# Substitutions in a nanobody designed against a molybdopterin synthase subunit

The target was the molybdopterin synthase sulfur carrier subunit from Phlebotomus.

Target sequence: MSDRVQVKVLFFAKCREIAGVSSVLYCVPPRVDRHLLVDEICDKFGFGNIRENLIVAINEQYCSAEAGGVLEIKEGDEIALIPPISGG

Starting nanobody, numbered sequentially along the chain: QVQLVEYGGGSVQAGGYLRLSCVASGSISSINLLGWYRQAPGKERELVASIFRDDSTEYADSVKGRFTISRDNAKNTVYLQMNSLKPEDTAVYYCAAFNFSEDSSDYWGQGTQVTVSS

Here is the predicted structure of the unmutated complex.
């Protein structure tokens, strides 16, 4: 817990509408399961209805839900969240 | 700004195929994520397929194995090959581009109608 790193979270489409900002600095564990990371961010910013189908990228690399496992996150990383439903 | 225009929609019978094209007004080689969404009457727009700059892809479960997204950076074009079409695939299909710039920009085309009859 005390071993968190600061990342930039990018919000697109519906995520940007719900969050009210296009990006935010946020502290996350440097080693975390993808599922738990997504759940934490979705809970924090109110993305409950769209979390199951979010496209996640870390530093412009696709972060597959199928691949799973523990993510290695470093200070200054970028986490992009692209929702399945556009805000229009 | 990037402008996107979709082509290739039309009417086909179930089991048929279509290929959609999305032509961008500028280079797509630096765009972080390109994708196809669709919207059926009375429903929200949903993701169908996406392709990252590194060519990794993602598909909705309902289209896996039937649809293929690809791109040609030299032509600034994104494609959606749709095989084994079903009536449930009937929708307006939209091309989208997501730039991971400081403002998290996303751009959308006007859409192209795909109709699949049984």
């Amino acid at each position: 817990m005390s071993d968190r790193v600061q990342v930039k979270v990018l919000f697109f489409a519906k995520c940007r509408e719900i969050a009210g900002v296009s990006s935010v600095l946020y502290c996350v564990p440097p080693r975390v399961d993808r599922h738990l990371l997504v759940d934490e961010i979705c809970d924090k910013f109110g993305f409950g209805n769209i979390r199951e189908n979010l496209i996640v990228a870390i530093n412009e690399q696709y972060c597959s839900a199928e691949a799973g496992g523990v993510l290695e996150i470093k200070e200054g990383d970028e986490i992009a969240l692209i929702p399945p439903i556009s805000g229009g | 700004q990037v402008q996107l225009v979709e082509y290739g929609g039309g009417s086909v019978q179930a089991g048929g195929y279509l290929r959609l094209s999305c032509v961008a007004s500028g280079s797509i080689s630096s765009i972080n994520l390109l994708g196809w969404y669709r919207q059926a009457p009375g429903k929200e727009r949903e993701l169908v397929a996406s392709i990252f700059r590194d060519d990794s892809t993602e598909y909705a479960d309902s289209v896996k194995g039937r649809f293929t997204i690809s791109r040609d950076n030299a032509k600034n074009t994104v494609y959606l090959q749709m095989n084994s079409l079903k009536p449930e695939d009937t929708a307006v299909y939209y091309c989208a581009a997501f730039n991971f710039s400081e403002d998290s920009s996303d751009y959308w085309g006007q859409g192209t109608q795909v109709t699949v009859s049984s």

All structures and binding outcomes here were computational predictions, and none was measured.

## F to Y at position 52

The first candidate changed F to Y at position 52, in the binder's CDR2, and ranked far worse than the starting design. F52 had rested against the target's I55, A57 and Y62. The variant could not be docked reliably, perhaps because the added hydroxyl crowded this largely nonpolar patch.

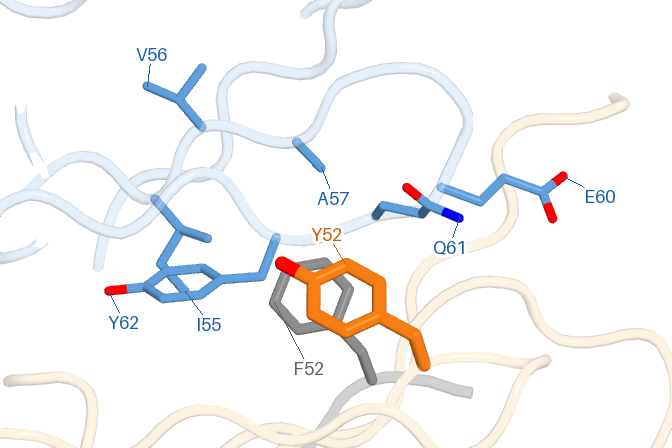
F to Y at position 52 near target I55, A57 and Y62, with the old side chain gray, the new one orange and target residues blue. Only one of the repeated predictions is pictured each time, with dashes for its possible hydrogen bonds; the description keeps to bonds found in a majority of the models.

## L to Y at position 33

Changing L to Y at position 33, in CDR1, left predicted affinity about the same. Leucine had touched the target's I55 and I82, whereas tyrosine kept only I82. Gains and losses elsewhere may have balanced out, and the starting design remained the current lead.

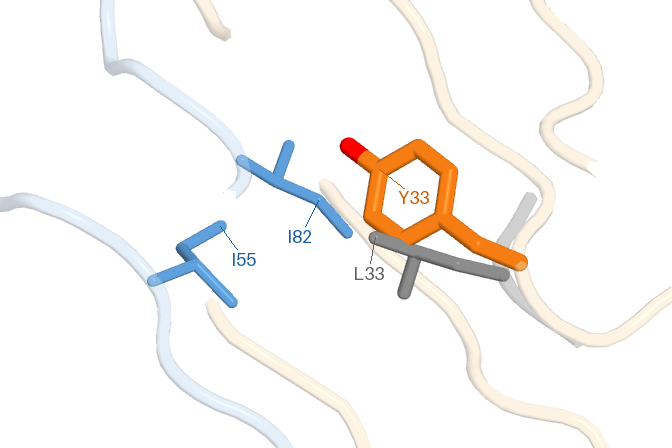
L to Y at position 33, beside target I55 and I82.

## D to N at position 103

Predicted binding was essentially unchanged by D to N at position 103, in CDR3. Both residues only grazed the target's S22, so the negative charge apparently mattered little. The substitution was not kept.

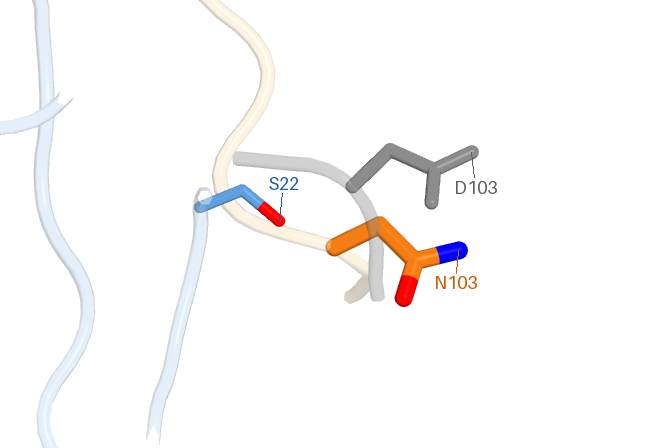
D to N at position 103, beside target S22.

## F to G at position 52

Substituting F to G at position 52 was expected to reduce affinity. Glycine had no side chain to cover the target's I55, A57 and Y62, which probably explained why no dependable binding arrangement emerged.

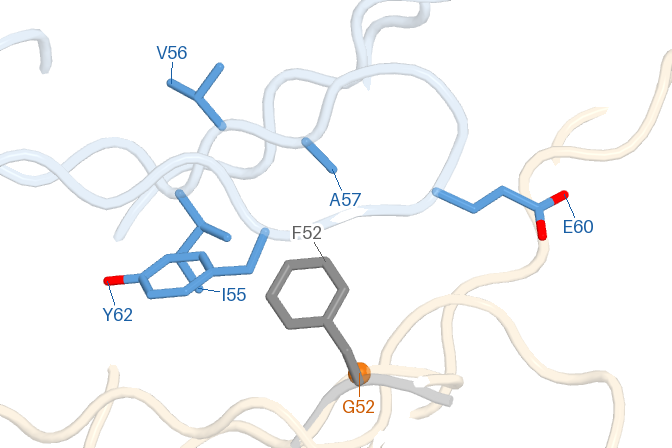
F to G at position 52, overlaid on the earlier pose near target I55, A57 and Y62.

## S to L at position 105

The candidate with S to L at position 105, in CDR3, ranked level with the current lead and was set aside. Like serine, leucine only brushed the target's F12, so its extra nonpolar surface seemed to go unused.

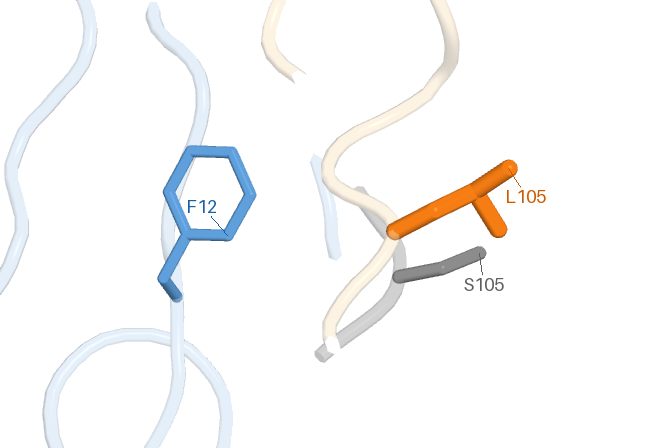
S to L at position 105, beside target F12.

## F to I at position 100

Predicted affinity fell sharply with F to I at position 100, in CDR3. The ring had lain across the target's L10, F12, A57, E60, A80 and I82, mostly nonpolar strand residues. The variant's placement was uncertain, suggesting that a shorter, branched side chain could not span that surface.

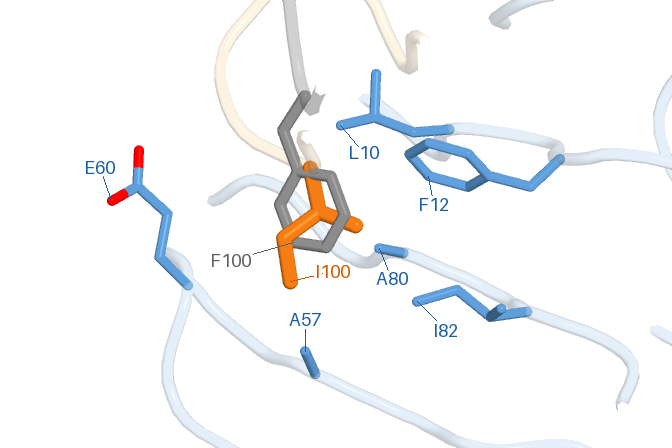
F to I at position 100, among target L10, F12, A57, E60, A80 and I82.

## N to K at position 32

Changing N to K at position 32, in CDR1, was predicted to destabilize the complex greatly. Asparagine had nestled against the target's E60 and hydrogen-bonded to it. Although lysine offered a complementary charge, no convincing complex was modelled, so fit may have mattered more than charge.

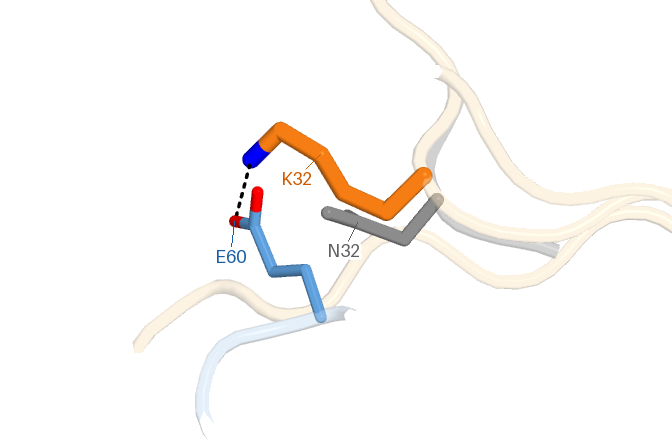
N to K at position 32, beside target E60.

## S to E at position 105

With S to E at position 105, predicted binding was stronger, and this candidate became the current lead. Glutamate still only skimmed the target's F12, so its own contacts did not explain the gain. The effect may have been indirect: binder S104 gained a hydrogen bond to the backbone of target F11, while binder Y37 and R45 made new contacts with target S86.

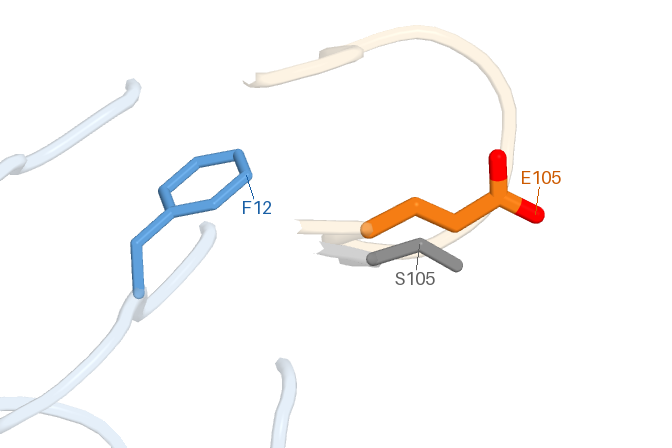
S to E at position 105, beside target F12.

## N to Y at position 32

The substitution N to Y at position 32 ranked far below the current lead. Tyrosine preserved both the packing and the hydrogen bond with the target's E60, leaving the drop unexplained by contacts. Together with the lysine result, it suggested a preference for a compact side chain.

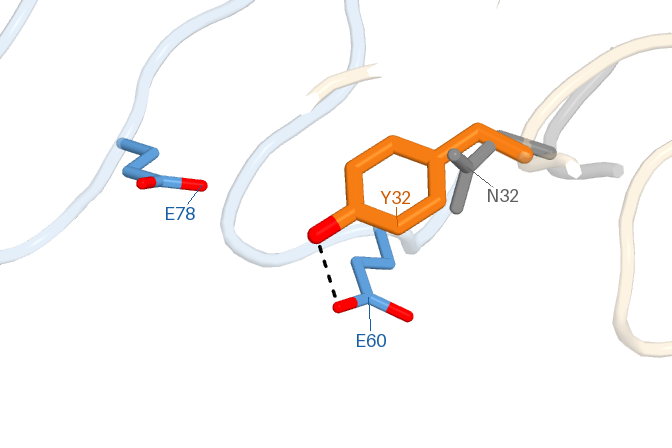
N to Y at position 32, near target E60 and E78.

## F to M at position 52

Changing F to M at position 52 was expected to enhance affinity, and it joined E105 in the current lead. Methionine kept contact with the target's Y62 and exchanged I55 for E60. Binder L33 also reached Y62 and binder S50 hydrogen-bonded to it, although some framework contacts were lost. A flexible, nonpolar chain may have supplied the coverage glycine lacked without tyrosine's rigid bulk.

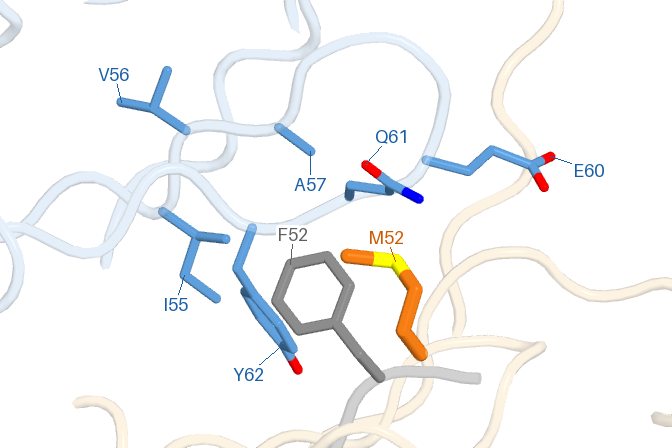
F to M at position 52, near target I55, E60 and Y62.

## E to I at position 58

Predicted binding was much weaker after E to I at position 58, in CDR2. Both residues lay against the target's Y62, but binder S50 lost its backbone hydrogen bond to Y62, and binder L33 lost target I82. The branched side chain may have disturbed its neighbors' fit.

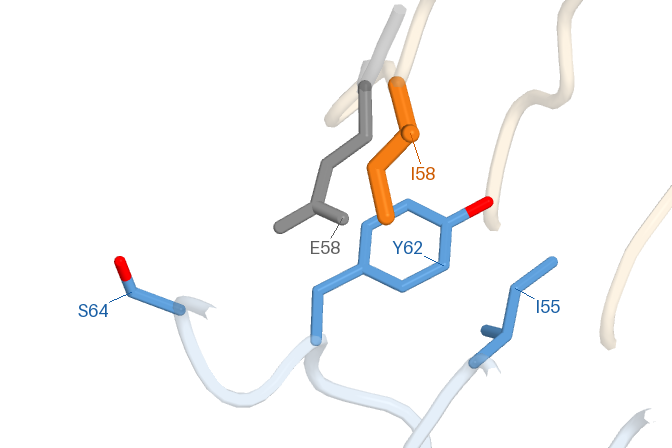
E to I at position 58, near target I55, Y62 and S64.

## D to L at position 106

The candidate carrying D to L at position 106, in CDR3, ranked far worse. Aspartate had formed a salt bridge with the target's helical R16 and a hydrogen bond to the backbone of target A13. Leucine could make neither, a likely reason the binder found no well-defined position.

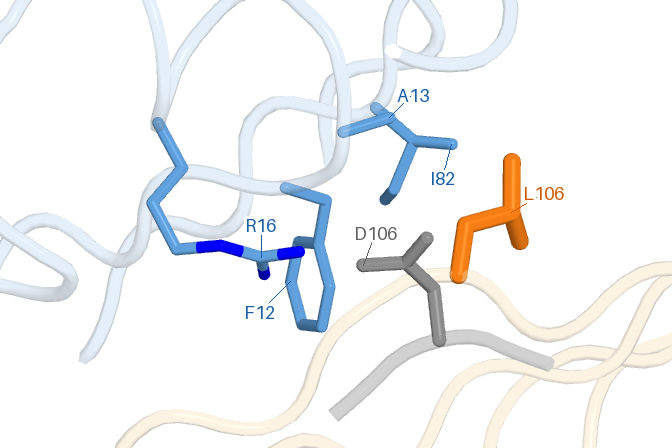
D to L at position 106, overlaid on the earlier pose near target F12, A13, R16 and I82.

## F to N at position 98

Substituting F to N at position 98, in CDR3, lowered predicted affinity steeply. Phenylalanine had covered the target's F12 and I82. The variant yielded no trustworthy model of the complex, consistent with a small polar amide being a poor partner for those hydrophobic residues.

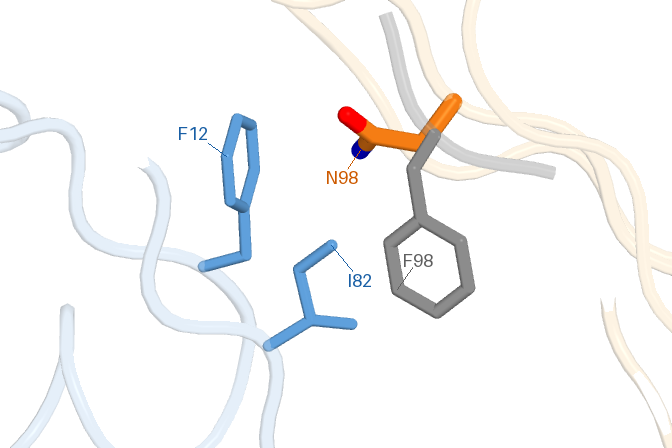
F to N at position 98, beside target F12 and I82.

## S to F at position 50

Changing S to F at position 50, in CDR2, was predicted to stabilize the complex, and the current lead now carried F50, M52 and E105. Serine's hydrogen bonds to the target's Y62 gave way to ring packing against I55 and Y62, and binder L47 and R45 regained contacts with target P84 and S86, respectively. Burying this nonpolar patch apparently outweighed the lost bonds and reduced packing by binder L33 and M52.

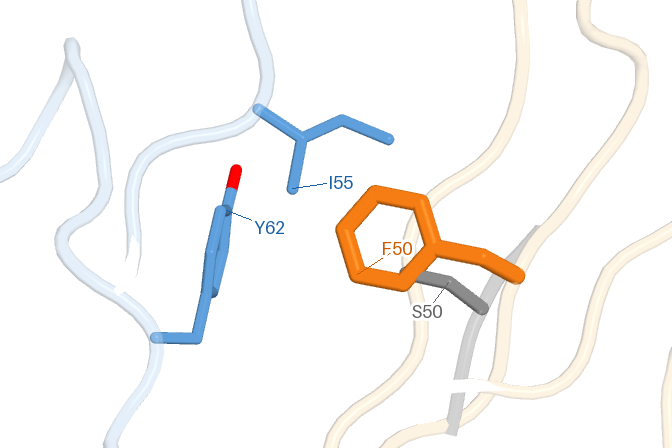
S to F at position 50, beside target I55 and Y62.

## L to W at position 33

Predicted affinity was far lower with L to W at position 33. Leucine had touched only the target's I55; tryptophan added A57, Y62, I82 and a hydrogen bond to the backbone of E60. However, binder Y37 and R45 lost hydrogen bonds to target P83 and S86, and binder D61 approached the like-charged target E66. Tyrosine had been tolerated in the starting design, but this larger ring may have shifted the whole binder.

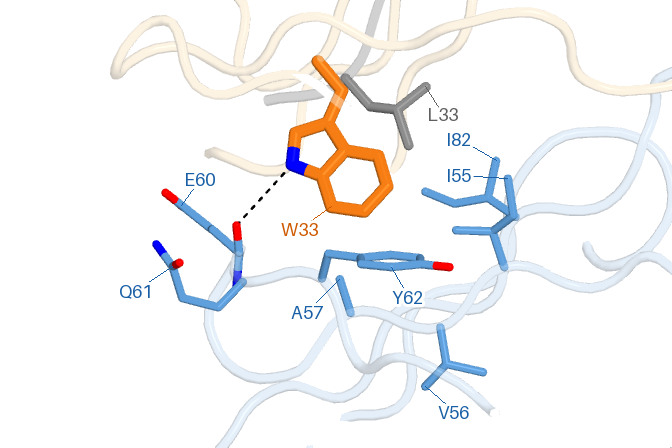
L to W at position 33, among target I55, A57, E60, Y62 and I82.

## F to Y at position 100

The substitution F to Y at position 100 was expected to reduce affinity greatly. The ring kept the target's F12, E60 and A80 and gained L10, but lost A57 and I82, while binder R45 left target S86. The hydroxyl probably suited this mostly nonpolar site poorly; as with isoleucine, a close relative could not replace phenylalanine.

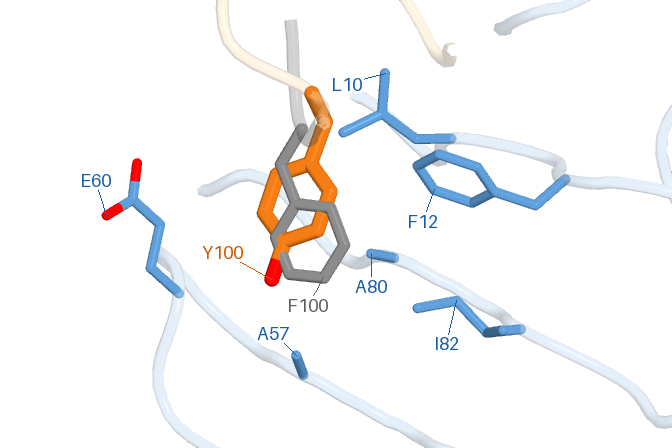
F to Y at position 100, among target L10, F12, A57, E60, A80 and I82.

## E to G at position 102

Predicted binding weakened with E to G at position 102, in CDR3. Glutamate had made only glancing contact with the target's K8 and L10, whereas glycine's backbone hydrogen-bonded to K8 and E78. However, binder S104 lost its backbone bond to target R16 and its packing against S22, suggesting that the more flexible loop had rearranged unfavorably.

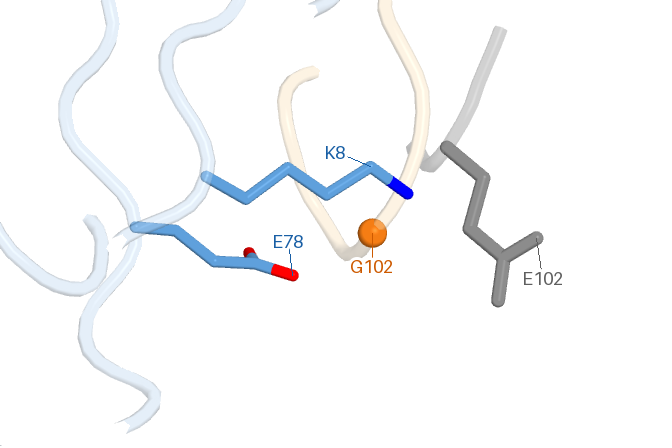
E to G at position 102, near target K8 and E78.

## The final design

The best design combined S to F at position 50, F to M at position 52 and S to E at position 105. It ranked far better than the starting design, although confidence in its predicted interface was only moderate.

Final sequence: QVQLVEYGGGSVQAGGYLRLSCVASGSISSINLLGWYRQAPGKERELVAFIMRDDSTEYADSVKGRFTISRDNAKNTVYLQMNSLKPEDTAVYYCAAFNFSEDSEDYWGQGTQVTVSS

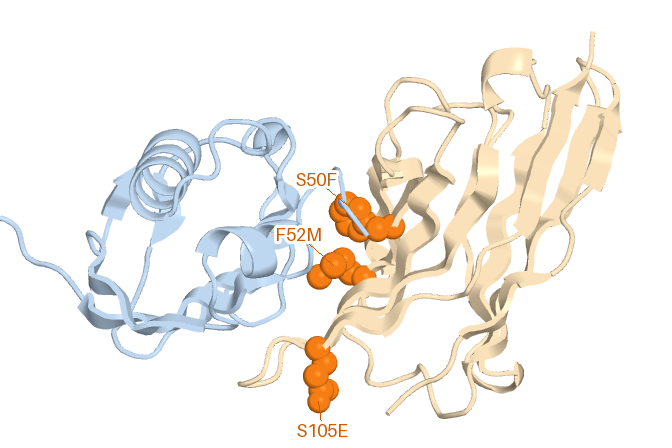
The final complex, with the target pale blue, the binder pale orange and the substituted side chains as orange spheres.

## What the predictions favored

The predictions favored nonpolar coverage of the target's strands and neighboring Y62: binder F98 and F100 over F12 and I82, F50 against I55 and Y62, and flexible M52 beside Y62. Among the polar positions, they favored compact N32 at target E60, acidic D106 at target R16, and glutamate at binder positions 58, 102 and 105. Binder R53 paired with target E60, and framework Y37, R45, L47 and W108 held the target's P83 to S86 stretch, although these positions were never varied.

The predictions disfavored added hydroxyls on the rings at binder positions 52 and 100, smaller side chains at 98 and 100, long or bulky ones at 32, tryptophan at 33, nonpolar replacements at 58 and 106, and glycine at 52 or 102. Extra local contacts were no guarantee of stronger predicted binding when interactions elsewhere were lost.